# Side-chain edits in a minibinder against a SWIM-type domain-containing protein

Target, a SWIM-type domain-containing protein from Actinomycetes (possibly a single domain of it): MNGPGVRWTTDQVLALAPDAASQKAGGRLATAGPWSGTGSGDGAVWGLCKGSGSKPYQTVVDTTGPAYKCSCPSRKFPCKHALGLLLLWAGDAEAMADETVPDWAGQWLEPRRERAEAQLAS

Starting binder, 63 residues: SLEAFRLIFKFAYNSYQQWLEEVRRRAASGEISRRQARRQFRELARQFRSIMRRLRALLRAAQ

Predicted complex (target, then binder):
């Protein structure tokens, strides 16, 4: 469950871009066209972003960790796919209906959240 | 909101730390040379400073 005031604004997301090129690239990906399987739930946002290869990039952001994972080869943080996904979510979170986390995103989220809980308990 | 800013600062910090660990791991395994690692550390530091500068400016403007 997202807490009160958890919504990130588009300005806040854009400020996360490491450089102007990333800001532009993330902005270009902030449309429905390159994405499929987008959704949000349990404090996470996810989607599959079309890339140059045969498989889309699996992109998931844990807004409560907070952290992200993307299957792209980018060495920038955050990558343009994470930026684009966050911009879509910041602009219209209701368009990303509350859904069950897909298996591929859950495989990353669950161990991360278990580790974080263990650290708090120590 | 201030809560959103707190999470966003933490996101930037966590991402930076994860990439530092990854560069250290790749250098230790020999996947990249020491020179390549130094170059990547400098680039990561540059990106992080840029992000933090923009986030601080945005927070100041919101207060």
């Amino acid at each position: 469950m997202n807490g009160p005031g958890v919504r990130w604004t588009t300005d806040q997301v854009l400020a996360l871009a490491p450089d102007a090129a990333s800001q532009k690239a993330g902005g270009r990906l902030a449309t429905a066209g390159p994405w499929s399987g987008t959704g949000s739930g349990d404090g996470a946002v996810w989607g599959l972003c079309k890339g140059s290869g045969s498989k889309p990039y699996q992109t998931v952001v844990d807004t409560t960790g907070p952290a992200y994972k993307c299957s792209c080869p980018s060495r920038k943080f955050p990558c343009k796919h994470a930026l684009g996904l966050l911009l879509l979510w910041a602009g219209d979170a209701e368009a990303m209906a509350d859904e069950t986390v897909p298996d591929w995103a859950g495989q990353w989220l669950e161990p991360r959240r278990e580790r974080a809980e263990a650290q708090l308990a120590s | 909101s201030l809560e959103a800013f707190r999470l966003i600062f933490k996101f930037a910090y966590n991402s930076y730390q994860q990439w530092l660990e990854e560069v250290r791991r790749r250098a230790a395994s020999g996947e990249i040379s020491r020179r390549q690692a130094r170059r990547q550390f400098r680039e990561l530091a540059r990106q992080f400073r840029s992000i933090m500068r923009r986030l601080r400016a945005l927070l100041r403007a919101a207060q």

The site comprised a largely hydrophobic patch around target Trp8, Leu16, Pro66 and Tyr68, and a loop carrying target Arg75, Phe77 and Pro78. Binder helix 1 reached both, while helix 2 lay against target Phe77 and the stretch from Asp11 to Pro18. All structures and effects on binding were computed predictions, not measurements. Each step was compared with the parent sequence, the best design up to that point.

## Step 1: Q18I

Q18I was predicted to leave the binder about as potent as the parent sequence. In helix 1, both glutamine and isoleucine only grazed target Ala67 and Arg112, so there was apparently little to gain or lose. The edit was not kept.

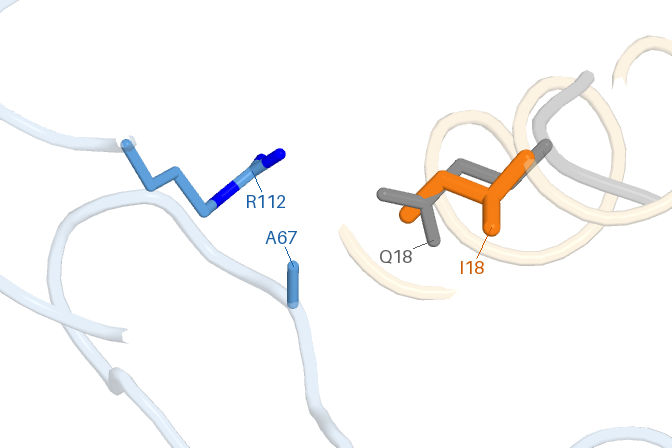
Q18I near target Ala67 and Arg112, with the old side chain gray, the new one orange and target residues blue. Here and below, any dashes link polar atoms that lie close in one sampled model; the text counts only contacts that most of the models share.

## Step 2: I8W

The computed effect of I8W on binding was a reduction. Binder Ile8, in helix 1, had rested against target Trp8, Gln12 and Leu16, and tryptophan retained only the last two. Binder Phe5 and Leu58 also lost target Gln12, although binder Leu7 gained target Pro66. The indole was probably too bulky here, and the edit was dropped.

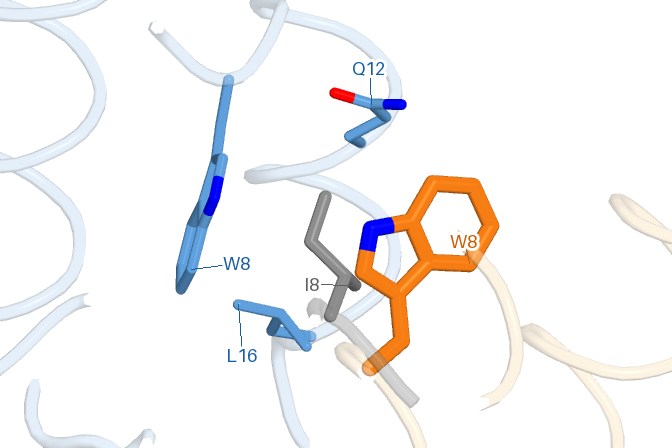
I8W with target Trp8, Gln12 and Leu16.

## Step 3: E22R

E22R seemed to help predicted binding greatly. It reversed a charge on helix 1, but neither glutamate nor arginine held a consistent contact with the target, so the contacts did not explain the gain. The edit was carried forward.

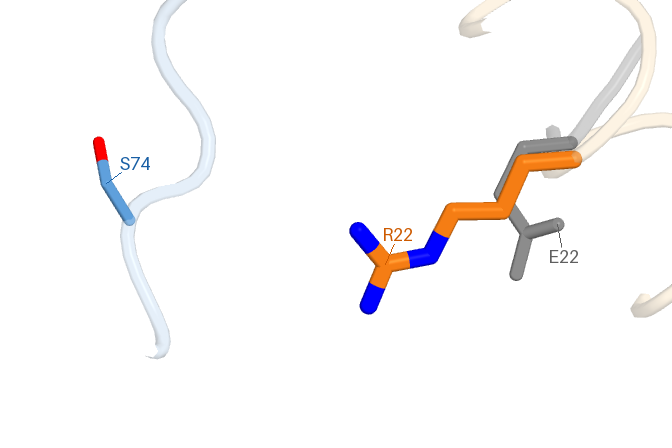
E22R with target Ser74.

## Step 4: F11K

With F11K, the binder was expected to bind far less avidly. Binder Phe11, in helix 1, had nestled among target Trp8, Leu16, Pro66, Ala67, Tyr68 and Pro78. The lysine variant could not be placed reliably on the target, plausibly because burying a charge in this patch is costly. It was discarded.

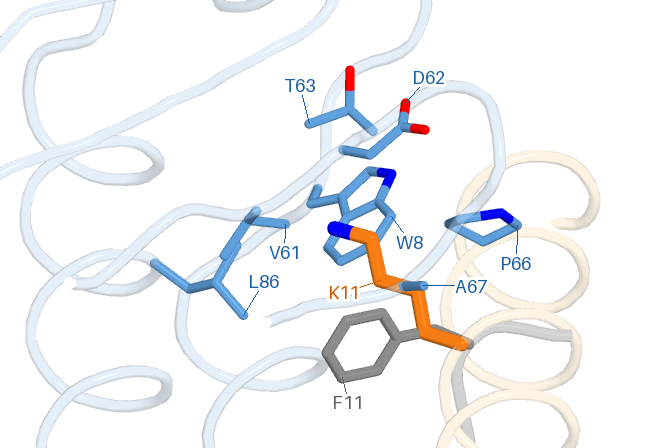
F11K laid onto the earlier design's pose, with target residues including Trp8, Val61, Pro66 and Ala67.

## Step 5: F11M

Modelled affinity after F11M was sharply reduced. Methionine kept the ring's partners except target Pro78. Elsewhere, binder Trp19 lost target Ser74, and the backbone of binder Ala4 gained a hydrogen bond to target Trp8. A flexible chain may have filled the patch less well in this parent sequence, though the contact changes were modest for so large a loss. Phe11 was retained.

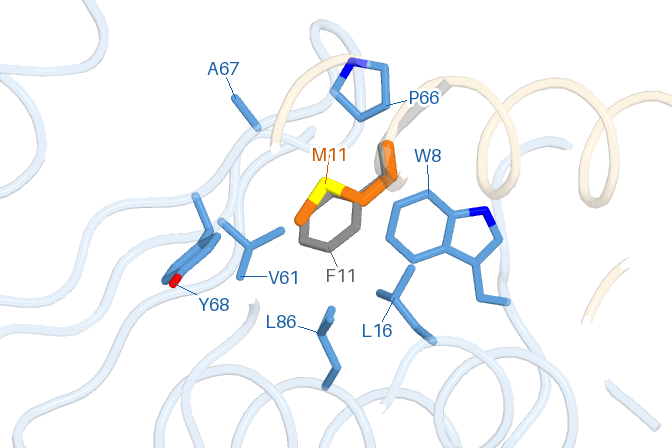
F11M with target residues including Trp8, Leu16, Pro66 and Tyr68.

## Step 6: F11W

Swapping in F11W gave a much weaker predicted binder. Tryptophan exchanged target Pro66 for Val61 and hydrogen-bonded to the backbone of target Asp62 and Ala67, while binder Gln18 and Trp19 gained hydrogen bonds to target Tyr68. However, binder Leu7 lost target Trp8, and binder Lys10 and Asn14 lost their hold on target Pro66. The larger ring may have unseated helix 1 at a cost that the new bonds could not repay. The edit was dropped.

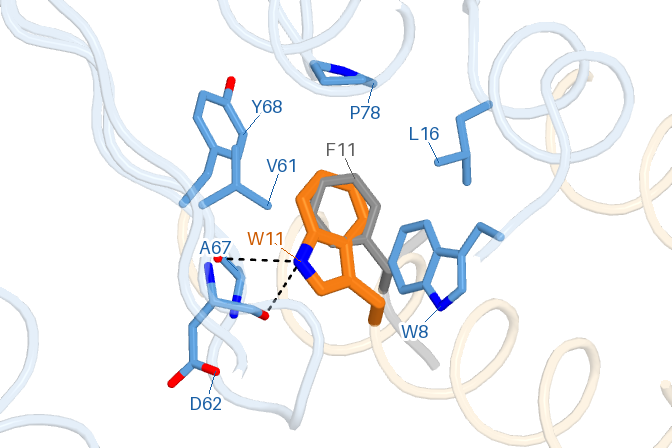
F11W with target residues including Trp8, Val61, Asp62 and Ala67.

## Step 7: K10E

K10E left the binder's predicted potency about the same. Glutamate lay against target Pro66 as the helix 1 lysine had, and binder Leu7 also reached that proline. The contact seemed indifferent to the sign of the charge, and the parent sequence stood.

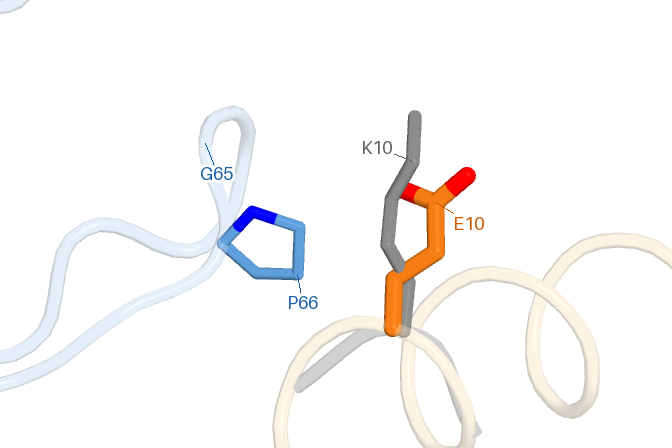
K10E with target Gly65 and Pro66.

## Step 8: I8L

Judged against the parent sequence, the computed effect of I8L was an improvement. Leucine touched the same target residues as isoleucine: Trp8, Gln12 and Leu16. Binder Leu7 gained target Pro66 and binder Phe5 lost target Gln12, but both shifts had also accompanied the unfavorable I8W. A likelier explanation was shape, since leucine moves the side-chain branch outward without adding volume. The edit was carried forward alongside E22R.

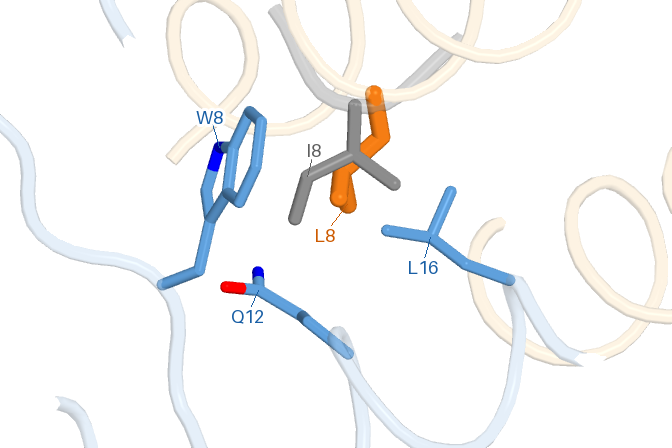
I8L with target Trp8, Gln12 and Leu16.

## Step 9: K10Q

K10Q appeared neutral for predicted binding. Uncharged glutamine preserved the contact with target Pro66, suggesting that the aliphatic part of the side chain sufficed. The edit was not kept.

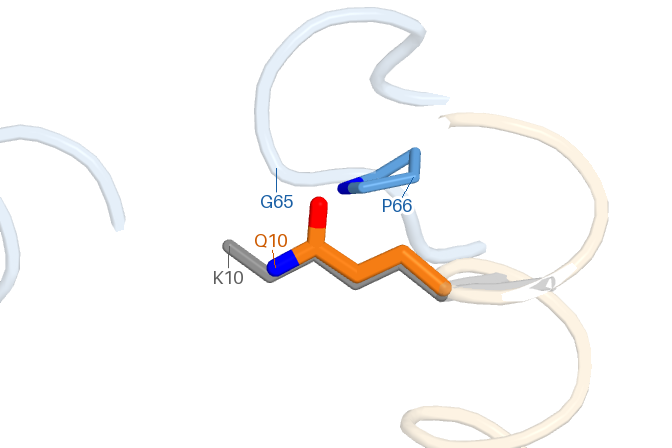
K10Q with target Gly65 and Pro66.

## Step 10: F48Y

With F48Y, the binder was expected to bind much as before. Either aromatic ring on helix 2 met target Phe77, and the added hydroxyl found no new partner on the target. Binder Phe48 was retained.

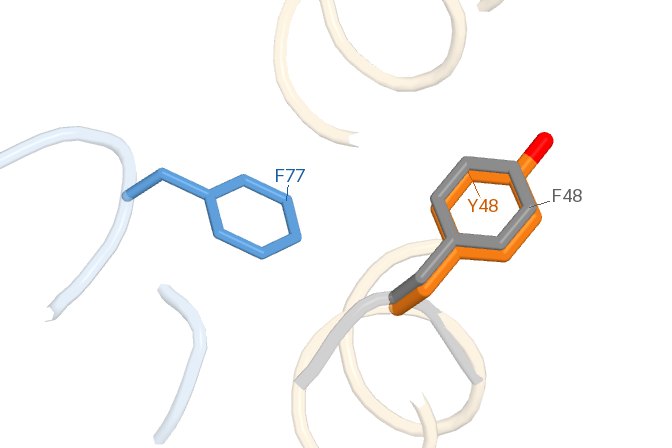
F48Y with target Phe77.

## Step 11: F11M in the Leu8 background

Modelled affinity after F11M was essentially unchanged this time. Methionine again lacked the contact with target Pro78, while binder Leu58 gained target Ala15. The parent sequence differed from that of step 5 only by I8L. Because binder positions 8 and 11 both touched target Trp8 and Leu16, leucine may have compensated for the missing ring. The edit was not adopted.

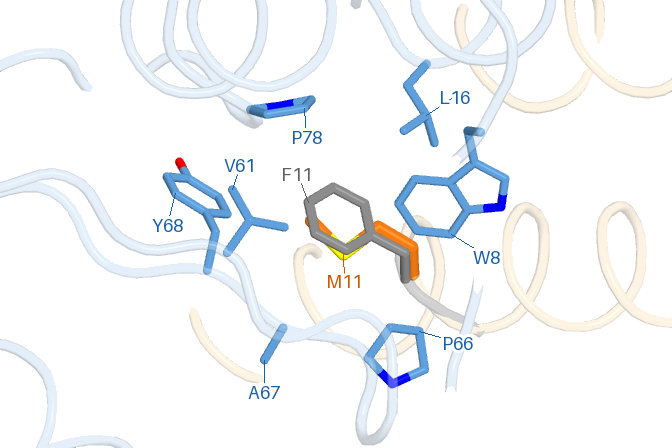
F11M with target residues including Trp8, Leu16, Tyr68 and Pro78.

## Step 12: W19A

Introducing W19A produced a stronger predicted binder. Binder Trp19, in helix 1, had covered target Ser74, Arg75 and Phe77, whereas alanine touched only Phe77. Meanwhile, binder Phe11 gained target Val61, and binder Gln40 gained target Arg75. Removing the indole may have let both helices settle more comfortably against the site. The edit joined E22R and I8L in the parent sequence.

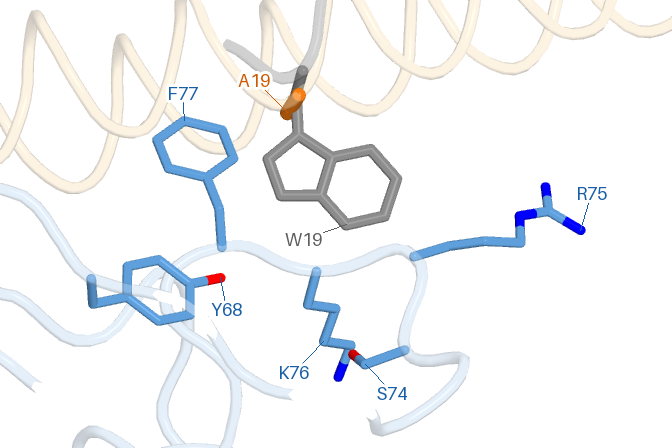
W19A with target Tyr68, Ser74, Arg75, Lys76 and Phe77.

## Step 13: S50V

S50V was predicted to yield a binder of similar potency. On helix 2, the serine's hydrogen bond to the backbone of target Pro18 gave way to a nonpolar contact with the same residue. Binder Arg54 gained target Asp19, while binder Glu43 lost its salt bridge to target Arg75. These changes may have offset one another, and serine was retained.

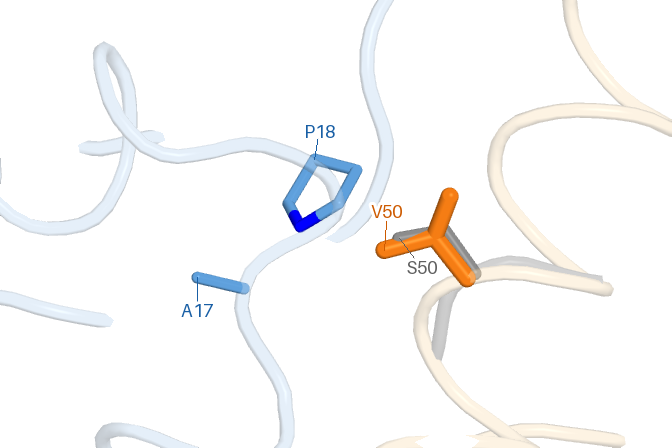
S50V with target Ala17 and Pro18.

## Step 14: Y16R

The computed effect of Y16R was neutral. Arginine, whose long side chain can lie along an aromatic ring, took over the helix 1 tyrosine's contact with target Phe77. Binder Arg54 also reached target Asp19. The parent sequence stood.

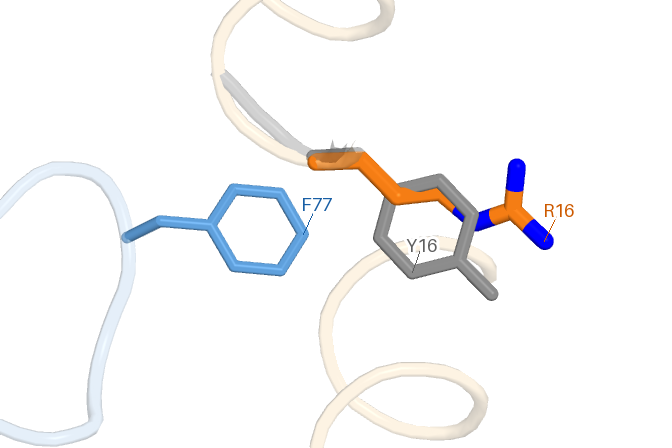
Y16R with target Phe77.

## Step 15: Y16F

Y16F seemed to make little difference to predicted binding. Phenylalanine still met target Phe77, suggesting that the tyrosine hydroxyl was dispensable. The edit was not kept.

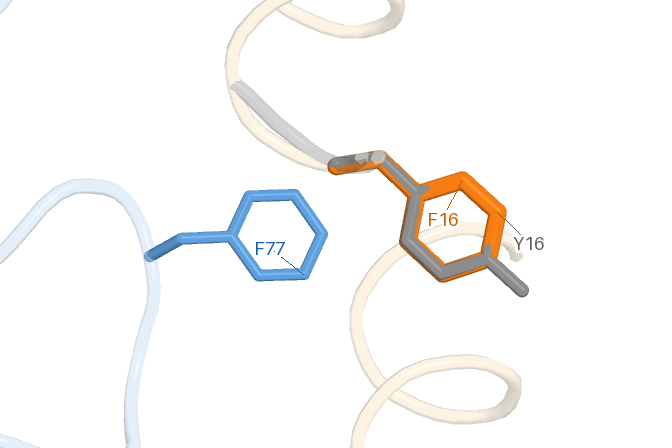
Y16F with target Phe77.

## Step 16: A4W

With A4W, the binder was expected to bind about as avidly as before. Binder Ala4, early in helix 1, had made a backbone hydrogen bond to target Trp8, and tryptophan instead leaned on target Asn2. Binder Leu7 and Phe11 lost target Val6 and Val61, respectively, while binder Arg54 gained target Asp19. The extra bulk apparently only redistributed contacts, and alanine was retained.

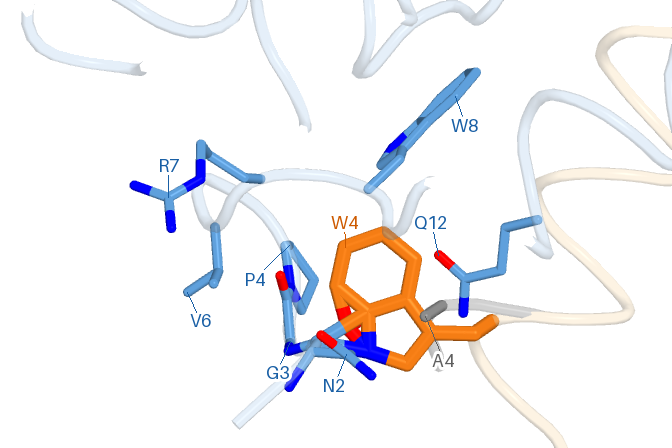
A4W with target residues including Asn2, Val6 and Trp8.

## Step 17: K10V

Modelled affinity after K10V was about the same. Valine kept the contact with target Pro66, binder Asn14 gained a hydrogen bond to the backbone of target Gly65, and binder Phe11 lost target Val61. Position 10 thus appeared to tolerate a branched nonpolar residue too. The edit was not adopted.

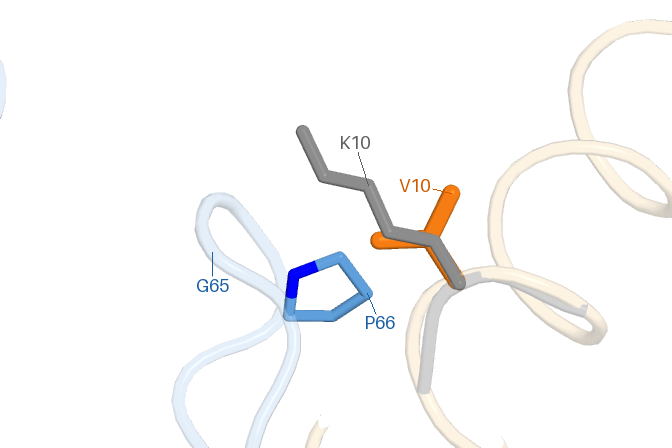
K10V with target Gly65 and Pro66.

## Final design and preferences of the site

The best design combined I8L, W19A and E22R and was predicted to bind far better than the starting binder: SLEAFRLLFKFAYNSYQQALERVRRRAASGEISRRQARRQFRELARQFRSIMRRLRALLRAAQ

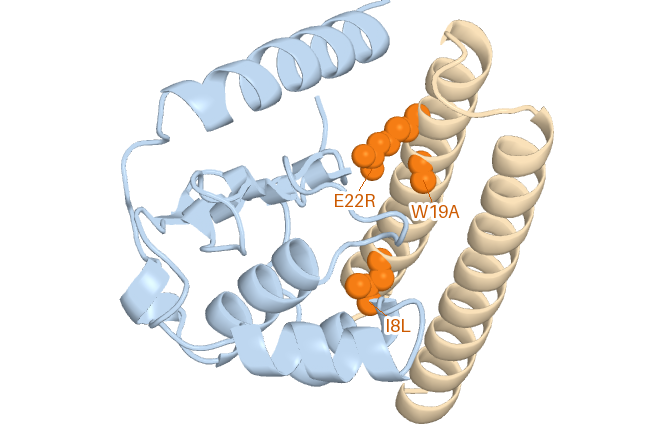
The final complex, with the target pale blue, the binder pale orange and the side chains changed by I8L, W19A and E22R as orange spheres.

The predictions favored hydrophobic side chains of matched size over the patch around target Trp8 and Leu16, which was covered by binder Leu7, Leu8 and Phe11 and, from helix 2, Ile51 and Leu55. Leucine was preferred at position 8 and phenylalanine was the dependable choice at 11, where methionine was tolerated only alongside Leu8. Tryptophan at either position and lysine at 11 were disfavored.

Target Phe77 was surrounded by binder Ser15, Tyr16, Ala19, Leu44, Gln47, Phe48 and Ile51. Near this loop, the predictions favored alanine over tryptophan at binder position 19 and, strongly, arginine over glutamate at 22. In the final complex, binder Arg22 hydrogen-bonded to the backbone of target Ser74, although that bond was not evident when the edit was made. The substitutions tried at binder positions 4, 10, 16, 18, 48 and 50 changed predicted binding little. Overall, the predictions favored a snug nonpolar fit without excess bulk or buried charge, together with arginine at position 22.